Side-chain recognition between a minibinder and HypA

The starting design is a 92-residue minibinder that rests two helices and a neighbouring strand against HypA, a hydrogenase maturation factor from the Terrabacteria group.

Target: MHELSIAKSLIELACGEAEKVDRAVEAVHIKVGAMSGVVPETLVYAYEFVSQGTILEGSRLIIEDVPVTIFCQPCGKLQELSGIQSFACPECGAVSSDLRAGRELEITALEVACAAGDRG

Starting design: SPSSVTVKKEFDGEDEEEDFEEFREAVLEAFEEEGIELDEEDIEIIKEVFERVVEAAKENGEYEFSHGSRVMYENGKLIFHWRFNAPIIAPQ

Backbone model:
């Protein structure tokens, strides 16, 4: 459910942007945070399915997987977490609610085709 | 190819609802093979894709999915060549 619905939304947004540039889109780049509720591999599969029959068909979905980062007060620094089951600092064990990364779900770029004849 | 199985299925008559049921089952099975379980709310999205693909096949005589499955439109019938067990496993 999540991934198909997200893929539909991404495709609608990217189609809108593609129409503005009047060029074939070769790839859509997005950030997906671990706390977004989205599994990247699932989203890629959903994207490929939902893109069929649209101007984005055949384009690639390029995902930057963004881990959860907390600020650990006792350590005084940012700490990357390996999952979302616990927000405990991996060095000292202190639990943090200060998330600094990991909630992303956004398009960051569109790769578009060069004009005809622009191949090397 | 040893990595795929092609199943031809012809649909006729008032068959777009039955055609959709077959398409939906194939999609659900393909997602299940990737470890993805779809729910009732996803059915509407699957139907949107089905409708786009069928219209493309009717206009062009054929529509080919990026993974090699095809829908052809011949003699007023939709013919599905579905590749089962052709995984899309390579993340970039």
């Amino acid at each position: 459910m999540h991934e198909l619905s997200i893929a539909k939304s991404l495709i609608e947004l990217a189609c809108g942007e593609a129409e503005k540039v009047d060029r074939a889109v070769e790839a859509v780049h997005i950030k997906v945070g671990a706390m977004s509720g989205v599994v990247p591999e699932t989203l890629v599969y959903a994207y490929e399915f939902v893109s069929q029959g649209t101007i984005l068909e055949g384009s690639r979905l390029i995902i930057e997987d963004v881990p959860v980062t907390i600020f650990c007060q006792p350590c005084g620094k940012l700490q990357e977490l390996s999952g979302i089951q616990s927000f405990a600092c991996p060095e000292c064990g202190a639990v943090s609610s200060d998330l600094r990364a990991g909630r992303e779900l956004e398009i960051t770029a569109l790769e578009v085709a060069c004009a005809a004849g622009d191949r090397g | 190819s040893p990595s795929s199985v092609t199943v031809k299925k012809e649909f006729d008559g008032e068959d777009e609802e039955e055609d959709f049921e077959e398409f939906r089952e194939a999609v659900l099975e393909a997602f299940e093979e990737e470890g993805i379980e779809l729910d009732e709310e996803d059915i509407e999205i699957i139907k949107e894709v089905f409708e786009r693909v069928v219209e493309a096949a009717k206009e062009n005589g054929e529509y080919e999915f990026s993974h090699g499955s095809r829908v052809m439109y011949e003699n007023g019938k939709l013919i599905f060549h579905w590749r089962f067990n052709a995984p899309i496993i390579a993340p970039q």

The binder's first helix lays Phe23, Val27 and Phe31 against target Phe49, and binder Glu34 and Ile36 meet target Tyr45. The second helix runs from target Met1 and Leu4, past Lys8, to the loop at Gln52 to Thr54. On the strand, binder Tyr63 hydrogen-bonds to target Glu57. All structures, and all judgements of whether a mutation helps or harms binding, are computed rather than measured. Each design is compared with the reference, the best design so far.

1. In the p.Ala30Leu/p.Tyr63Glu variant, the binder's predicted hold on the target is weaker. Ala30, in the first helix, only grazes target Tyr45, while Tyr63 hydrogen-bonds to target Glu57. The variant has no reliable pose. A glutamate near Glu57 could replace that bond with repulsion, though the bulkier leucine may also contribute.

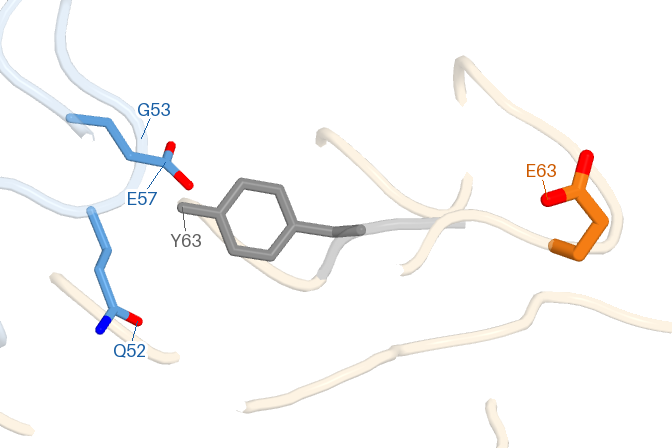
The p.Tyr63Glu mutation, overlaid on the earlier pose, with the old side chain gray, the new one orange, and target Gln52, Gly53 and Glu57 blue. Dashes in these pictures mark polar contacts in a single prediction; the text counts only contacts that most of the models share.

2. The modelled interface after p.Arg52Gln/p.Ser66Gly is plausibly far less stable. Arg52, in the second helix, hydrogen-bonds to the backbone of target Val50 and Gln52 and lies against Gly53 and Thr54; loop residue Ser66 has no steady contact. No dependable pose emerges. Losing arginine's reach and charge is a likely cause, but glycine may also loosen the loop.

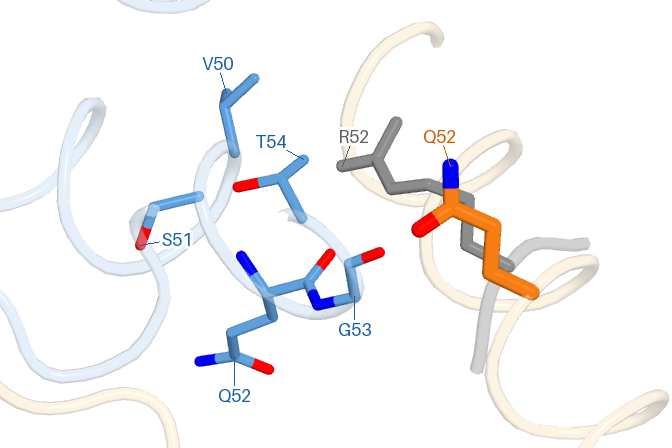
The p.Arg52Gln mutation, overlaid on the earlier pose, beside target Val50 to Thr54.

3. The mutation p.Asp42Tyr yields a binder predicted to grip the target less firmly than the reference. Asp42, in the second helix, hydrogen-bonds to the backbone of target Met1 and touches Met1 and Leu4. The variant cannot be placed with confidence, which suggests that a large ring fits poorly where a small carboxylate meets the start of the target chain.

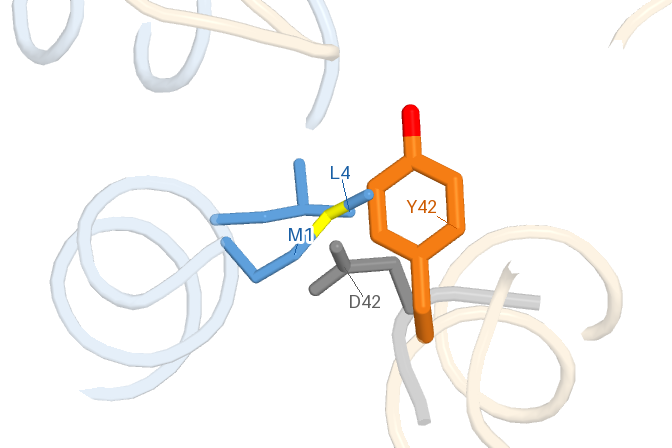
The p.Asp42Tyr mutation beside target Met1 and Leu4.

4. The computed affinity of the p.Ser66Glu/p.His67Phe variant comes out behind the reference. Of these loop residues, only His67 reaches the target, brushing its Glu48, and the variant's pose is uncertain. A new negative charge near that glutamate may be unwelcome, but such sparse contacts do not settle the cause.

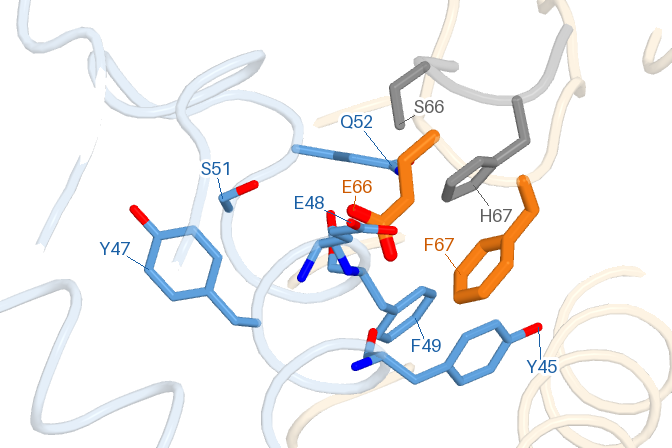
The p.Ser66Glu/p.His67Phe mutations, overlaid on the earlier pose, near target Tyr45, Glu48, Phe49 and Gln52.

5. In the p.Glu64Gln variant, the predicted hold is stronger. Both the old and the new side chain on the second strand make only glancing contact with target Glu57. Glutamine keeps the shape of glutamate without its charge, so the gain may reflect reduced repulsion. This design becomes the reference.

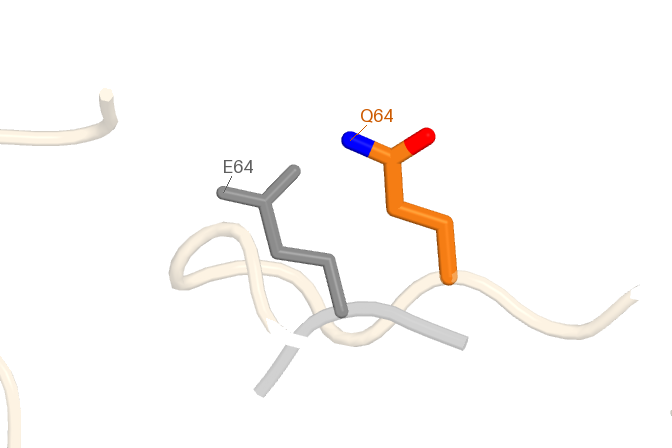
The p.Glu64Gln mutation, with no target residue close enough to be drawn.

6. The modelled interface after p.Val49Ile/p.Arg52Glu is plausibly much less stable. Binder Val49, in the second helix, nestles against target Phe49 and Val50, and Arg52 bonds to the target backbone nearby. The variant finds no convincing pose. Glutamate cannot donate hydrogen bonds to carbonyl oxygens, and isoleucine may crowd a snug site; either could be responsible.

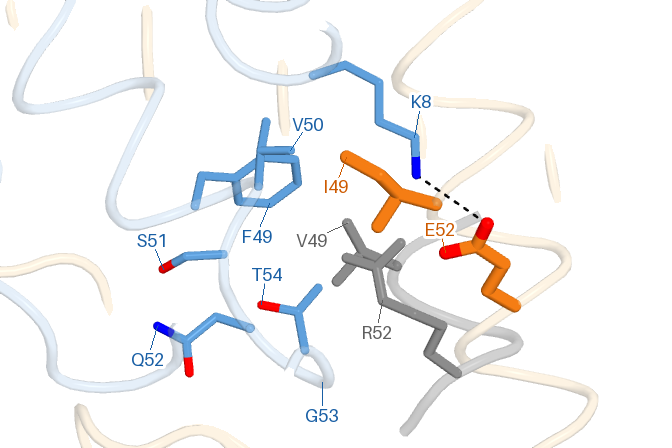
The p.Val49Ile/p.Arg52Glu mutations near target Lys8 and Phe49 to Thr54.

7. The pair p.Val27Ala/p.Ala30Asn yields a binder expected to grip less firmly than the reference. Ala27 still meets target Phe49, but offers less nonpolar surface than valine. Asn30 only skims target Tyr45, losing the hydrogen bond that the Ala30 backbone makes in the reference. Elsewhere, binder Leu38 gains target Leu4 and binder Asp42 leaves Met1. The two mutations' effects cannot be separated here.

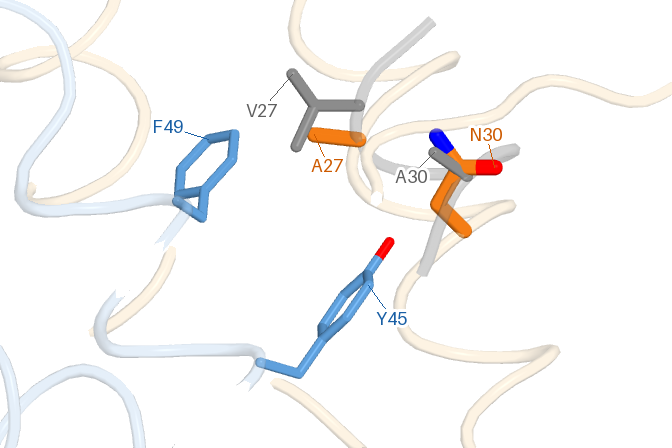
The p.Val27Ala/p.Ala30Asn mutations beside target Tyr45 and Phe49.

8. The predicted affinity of the p.Arg52Lys variant falls behind the reference. Lysine keeps the positive charge, yet loses the backbone hydrogen bonds and only brushes target Gln52, Gly53 and Thr54. Binder Asp39 gains a bond to target His2 and Leu38 reaches Leu4, while Asp42 slips off Met1. Charge alone appears insufficient without arginine's broad, flat guanidinium group.

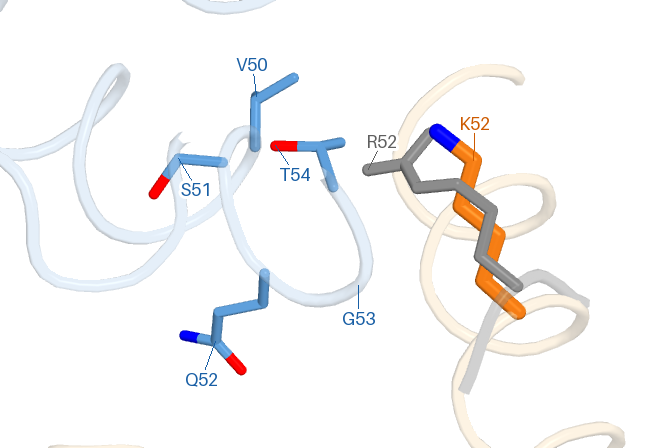
The p.Arg52Lys mutation beside target Val50 to Thr54.

9. In the p.Ile36Ala/p.Val49Ile variant, the computed hold is far weaker. Ile36, in the loop between the helices, covers target Met1, Thr42 and Tyr45, and binder Val49 sits against target Phe49 and Val50. No trustworthy pose results. Alanine probably leaves a gap, although isoleucine at 49, also present in design 6, may share the blame.

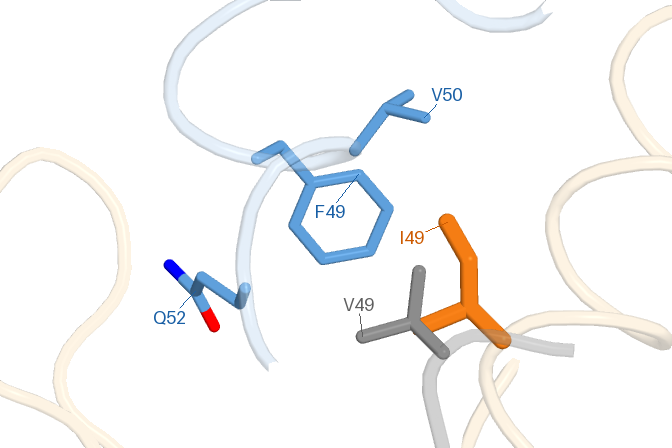
The p.Val49Ile mutation beside target Phe49, Val50 and Gln52.

10. The modelled interface after p.Ala30Asn/p.Pro91Asn is plausibly more stable. Position 30 again trades its backbone hydrogen bond for a light touch on target Tyr45, and position 91, near the binder's end, has no steady contact before or after. Binder Ser66 gains a hydrogen bond to target Glu48. Neither mutation can be credited alone, but the result points to the loss of Val27 as the likelier liability in design 7. Both mutations enter the reference.

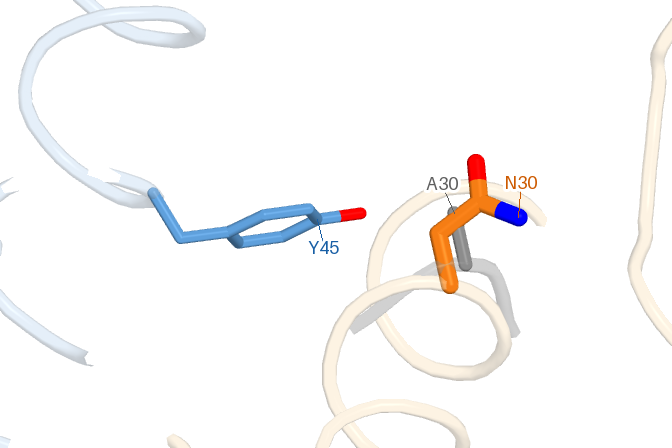
The p.Ala30Asn mutation beside target Tyr45.

11. The mutation p.Asn85Phe yields a binder predicted to grip less firmly than the reference. Neither side chain at this position on the fourth strand keeps contact with the target. The bond from binder Ser66 to target Glu48 disappears, but the contacts offer no direct explanation.

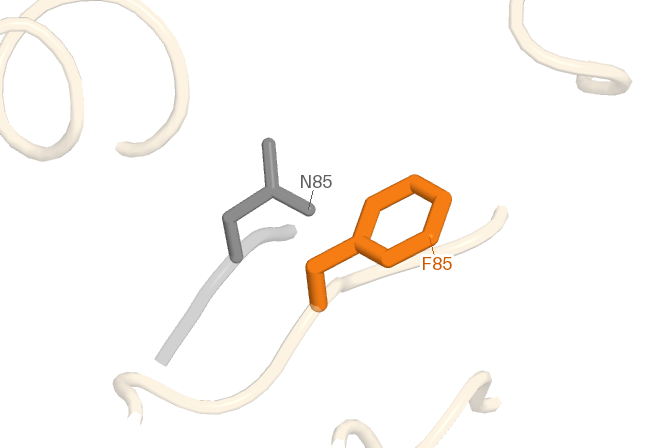
The p.Asn85Phe mutation, with no target residue close enough to be drawn.

12. The expected affinity of the p.Glu34Asp/p.Leu38Phe variant comes out far behind the reference. Glu34, in the first helix, lies along target Tyr45, which the shorter aspartate no longer reaches. In the loop, Leu38 touches target Met1, whereas Phe38 meets Leu4. Binder Phe31 loses target Phe49, and Ile36 loses Thr42 and Tyr45. Fresh contacts from binder Asn30 to Tyr45 and Ile46 to Leu4 apparently do not make up for this disturbed packing.

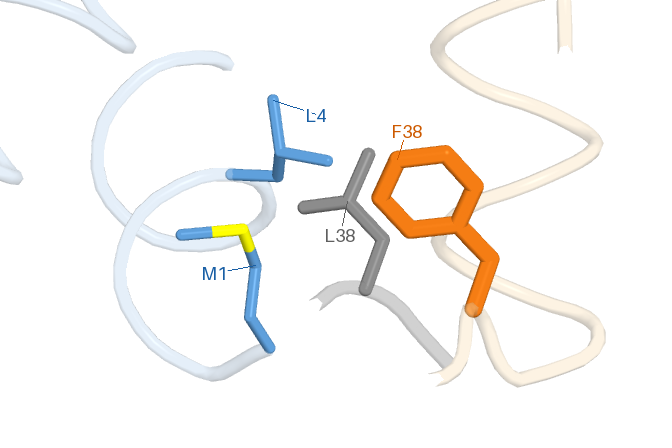
The p.Leu38Phe mutation beside target Met1 and Leu4.

13. In the p.Phe31Gln variant, the predicted hold is much weaker. From the first helix, Phe31 fills the space among target Leu4, Tyr45, Ala46 and Phe49. With glutamine there is no well-defined pose. A polar amide presumably cannot replace a broad aromatic face in this largely nonpolar hollow.

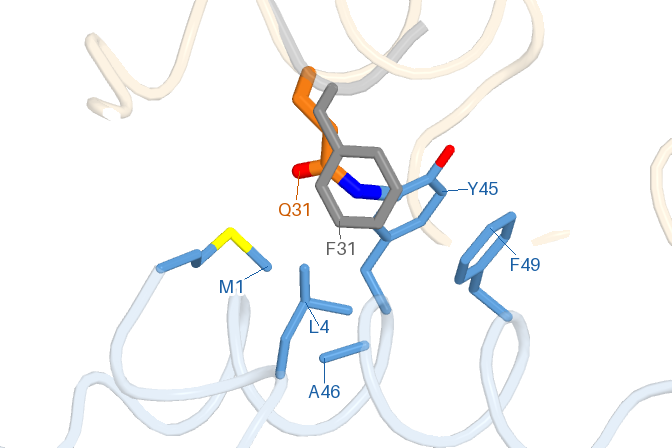
The p.Phe31Gln mutation among target Met1, Leu4, Tyr45, Ala46 and Phe49.

14. The modelled interface after p.Arg52Leu is plausibly far less stable. Of arginine's contacts, leucine retains only the one with target Gly53, and its side chain cannot hydrogen-bond to the backbone. Binder Ile45 also loses target Val50, and Ser66 loses Glu48. Nonpolar bulk seems a poor match for this stretch of exposed backbone.

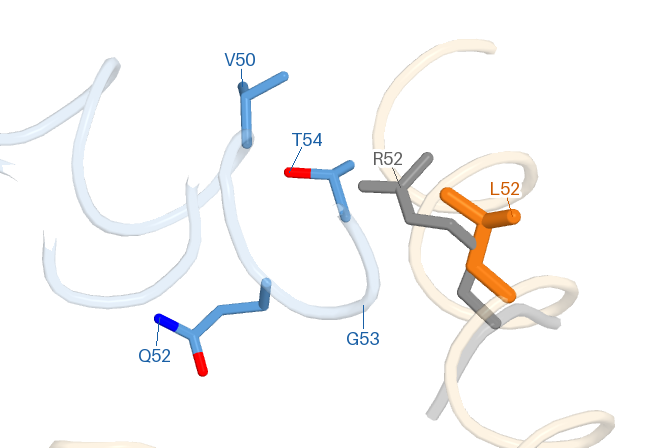
The p.Arg52Leu mutation beside target Val50, Gln52, Gly53 and Thr54.

15. The pair p.Glu37Ile/p.Arg52Gln yields a binder computed to grip far less firmly than the reference. Loop position 37 loses its faint contact with target Met1. Glutamine at binder position 52 keeps arginine's backbone bonds and packing, so those alone do not secure the predicted affinity. Binder Asn30 and Tyr63 gain contacts, but Phe31 loses target Ala46, Ile45 loses Val50, Ser66 loses Glu48, and binder Glu48 approaches the like-charged target Glu12. Arginine's length and charge may matter too, though the isoleucine's share is unknown.

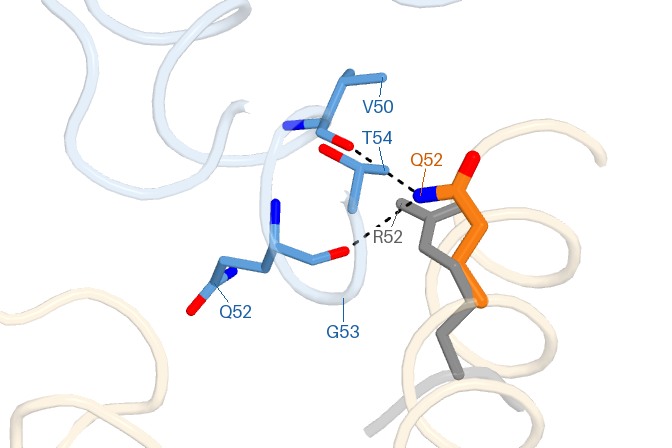
The p.Arg52Gln mutation beside target Val50, Gln52, Gly53 and Thr54.

16. The predicted affinity of the p.Glu62Ser/p.Met72Ala variant comes out ahead of the reference. These positions, on the second and third strands, have no steady target contact before or after, so the contacts do not explain the gain. The bond from binder Ser66 to target Glu48 is lost and thus appears dispensable. Both mutations are carried forward.

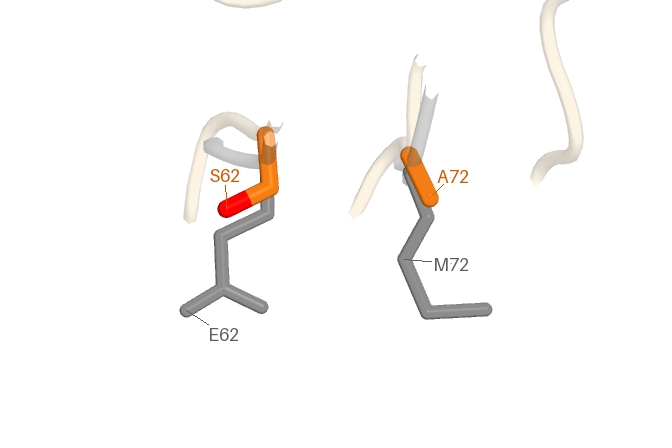
The p.Glu62Ser/p.Met72Ala mutations, with no target residue close enough to be drawn.

17. In the p.Glu34Ser variant, the modelled hold is far weaker. Serine, like aspartate in design 12, fails to reach target Tyr45, suggesting that glutamate's length lets it lie against the ring. Binder Phe31, Val49 and Val53 lose target Ala46, Val50 and Gln52, respectively. Binder Ile88 and Ile89 pick up contacts around target Tyr45, Glu48 and Phe49, apparently without compensating.

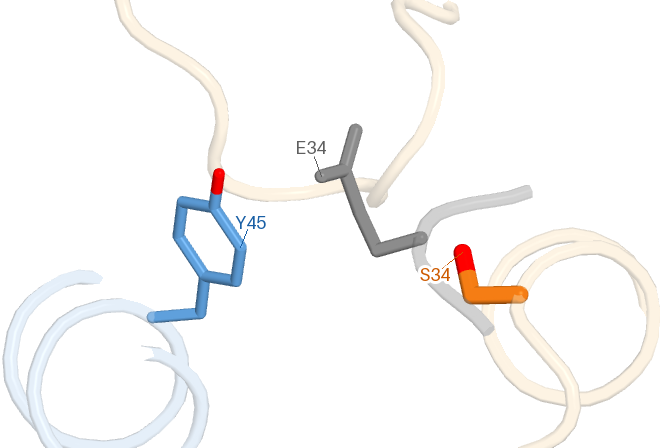
The p.Glu34Ser mutation beside target Tyr45.

The best design overall is design 16, carrying p.Ala30Asn/p.Glu62Ser/p.Glu64Gln/p.Met72Ala/p.Pro91Asn. It has a confidently modelled interface and is predicted to bind far better than the starting design.

Final design: SPSSVTVKKEFDGEDEEEDFEEFREAVLENFEEEGIELDEEDIEIIKEVFERVVEAAKENGSYQFSHGSRVAYENGKLIFHWRFNAPIIANQ

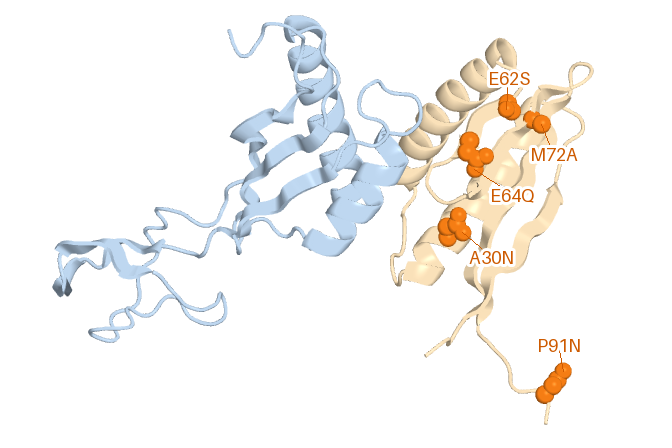
The final complex, with the target pale blue, the binder pale orange, and side chains that differ from the start as orange spheres.

The predictions favor a binder that covers target Leu4, Tyr45, Ala46, Phe49 and Val50 with closely fitted nonpolar side chains. Aromatic Phe31 is central, surrounded by binder Phe23, Val27, Ile36, Ile45, Ile46 and Val49, and position 34 appears to need glutamate's reach to target Tyr45. For the target backbone at Val50 and Gln52, the predictions favor arginine at binder position 52, since every design replacing it fares worse. At the rim of the final model, binder Glu48 forms a salt bridge with target Lys8, Asp39 bonds to the Met1 backbone, and Tyr63 and Ser66 bond to Gln52, with Tyr63 also reaching Glu57.

The predictions disfavor a polar replacement for Phe31, shorter side chains at 34 and a bulky ring at 42. Less certainly, because the mutations come in pairs, they argue against shrinking 27 or 36, enlarging 38 or 49, and adding negative charge near target Glu48 or Glu57. The modelled gains come from the margins, including a neutral amide at 64, while the central side chains stay as they are.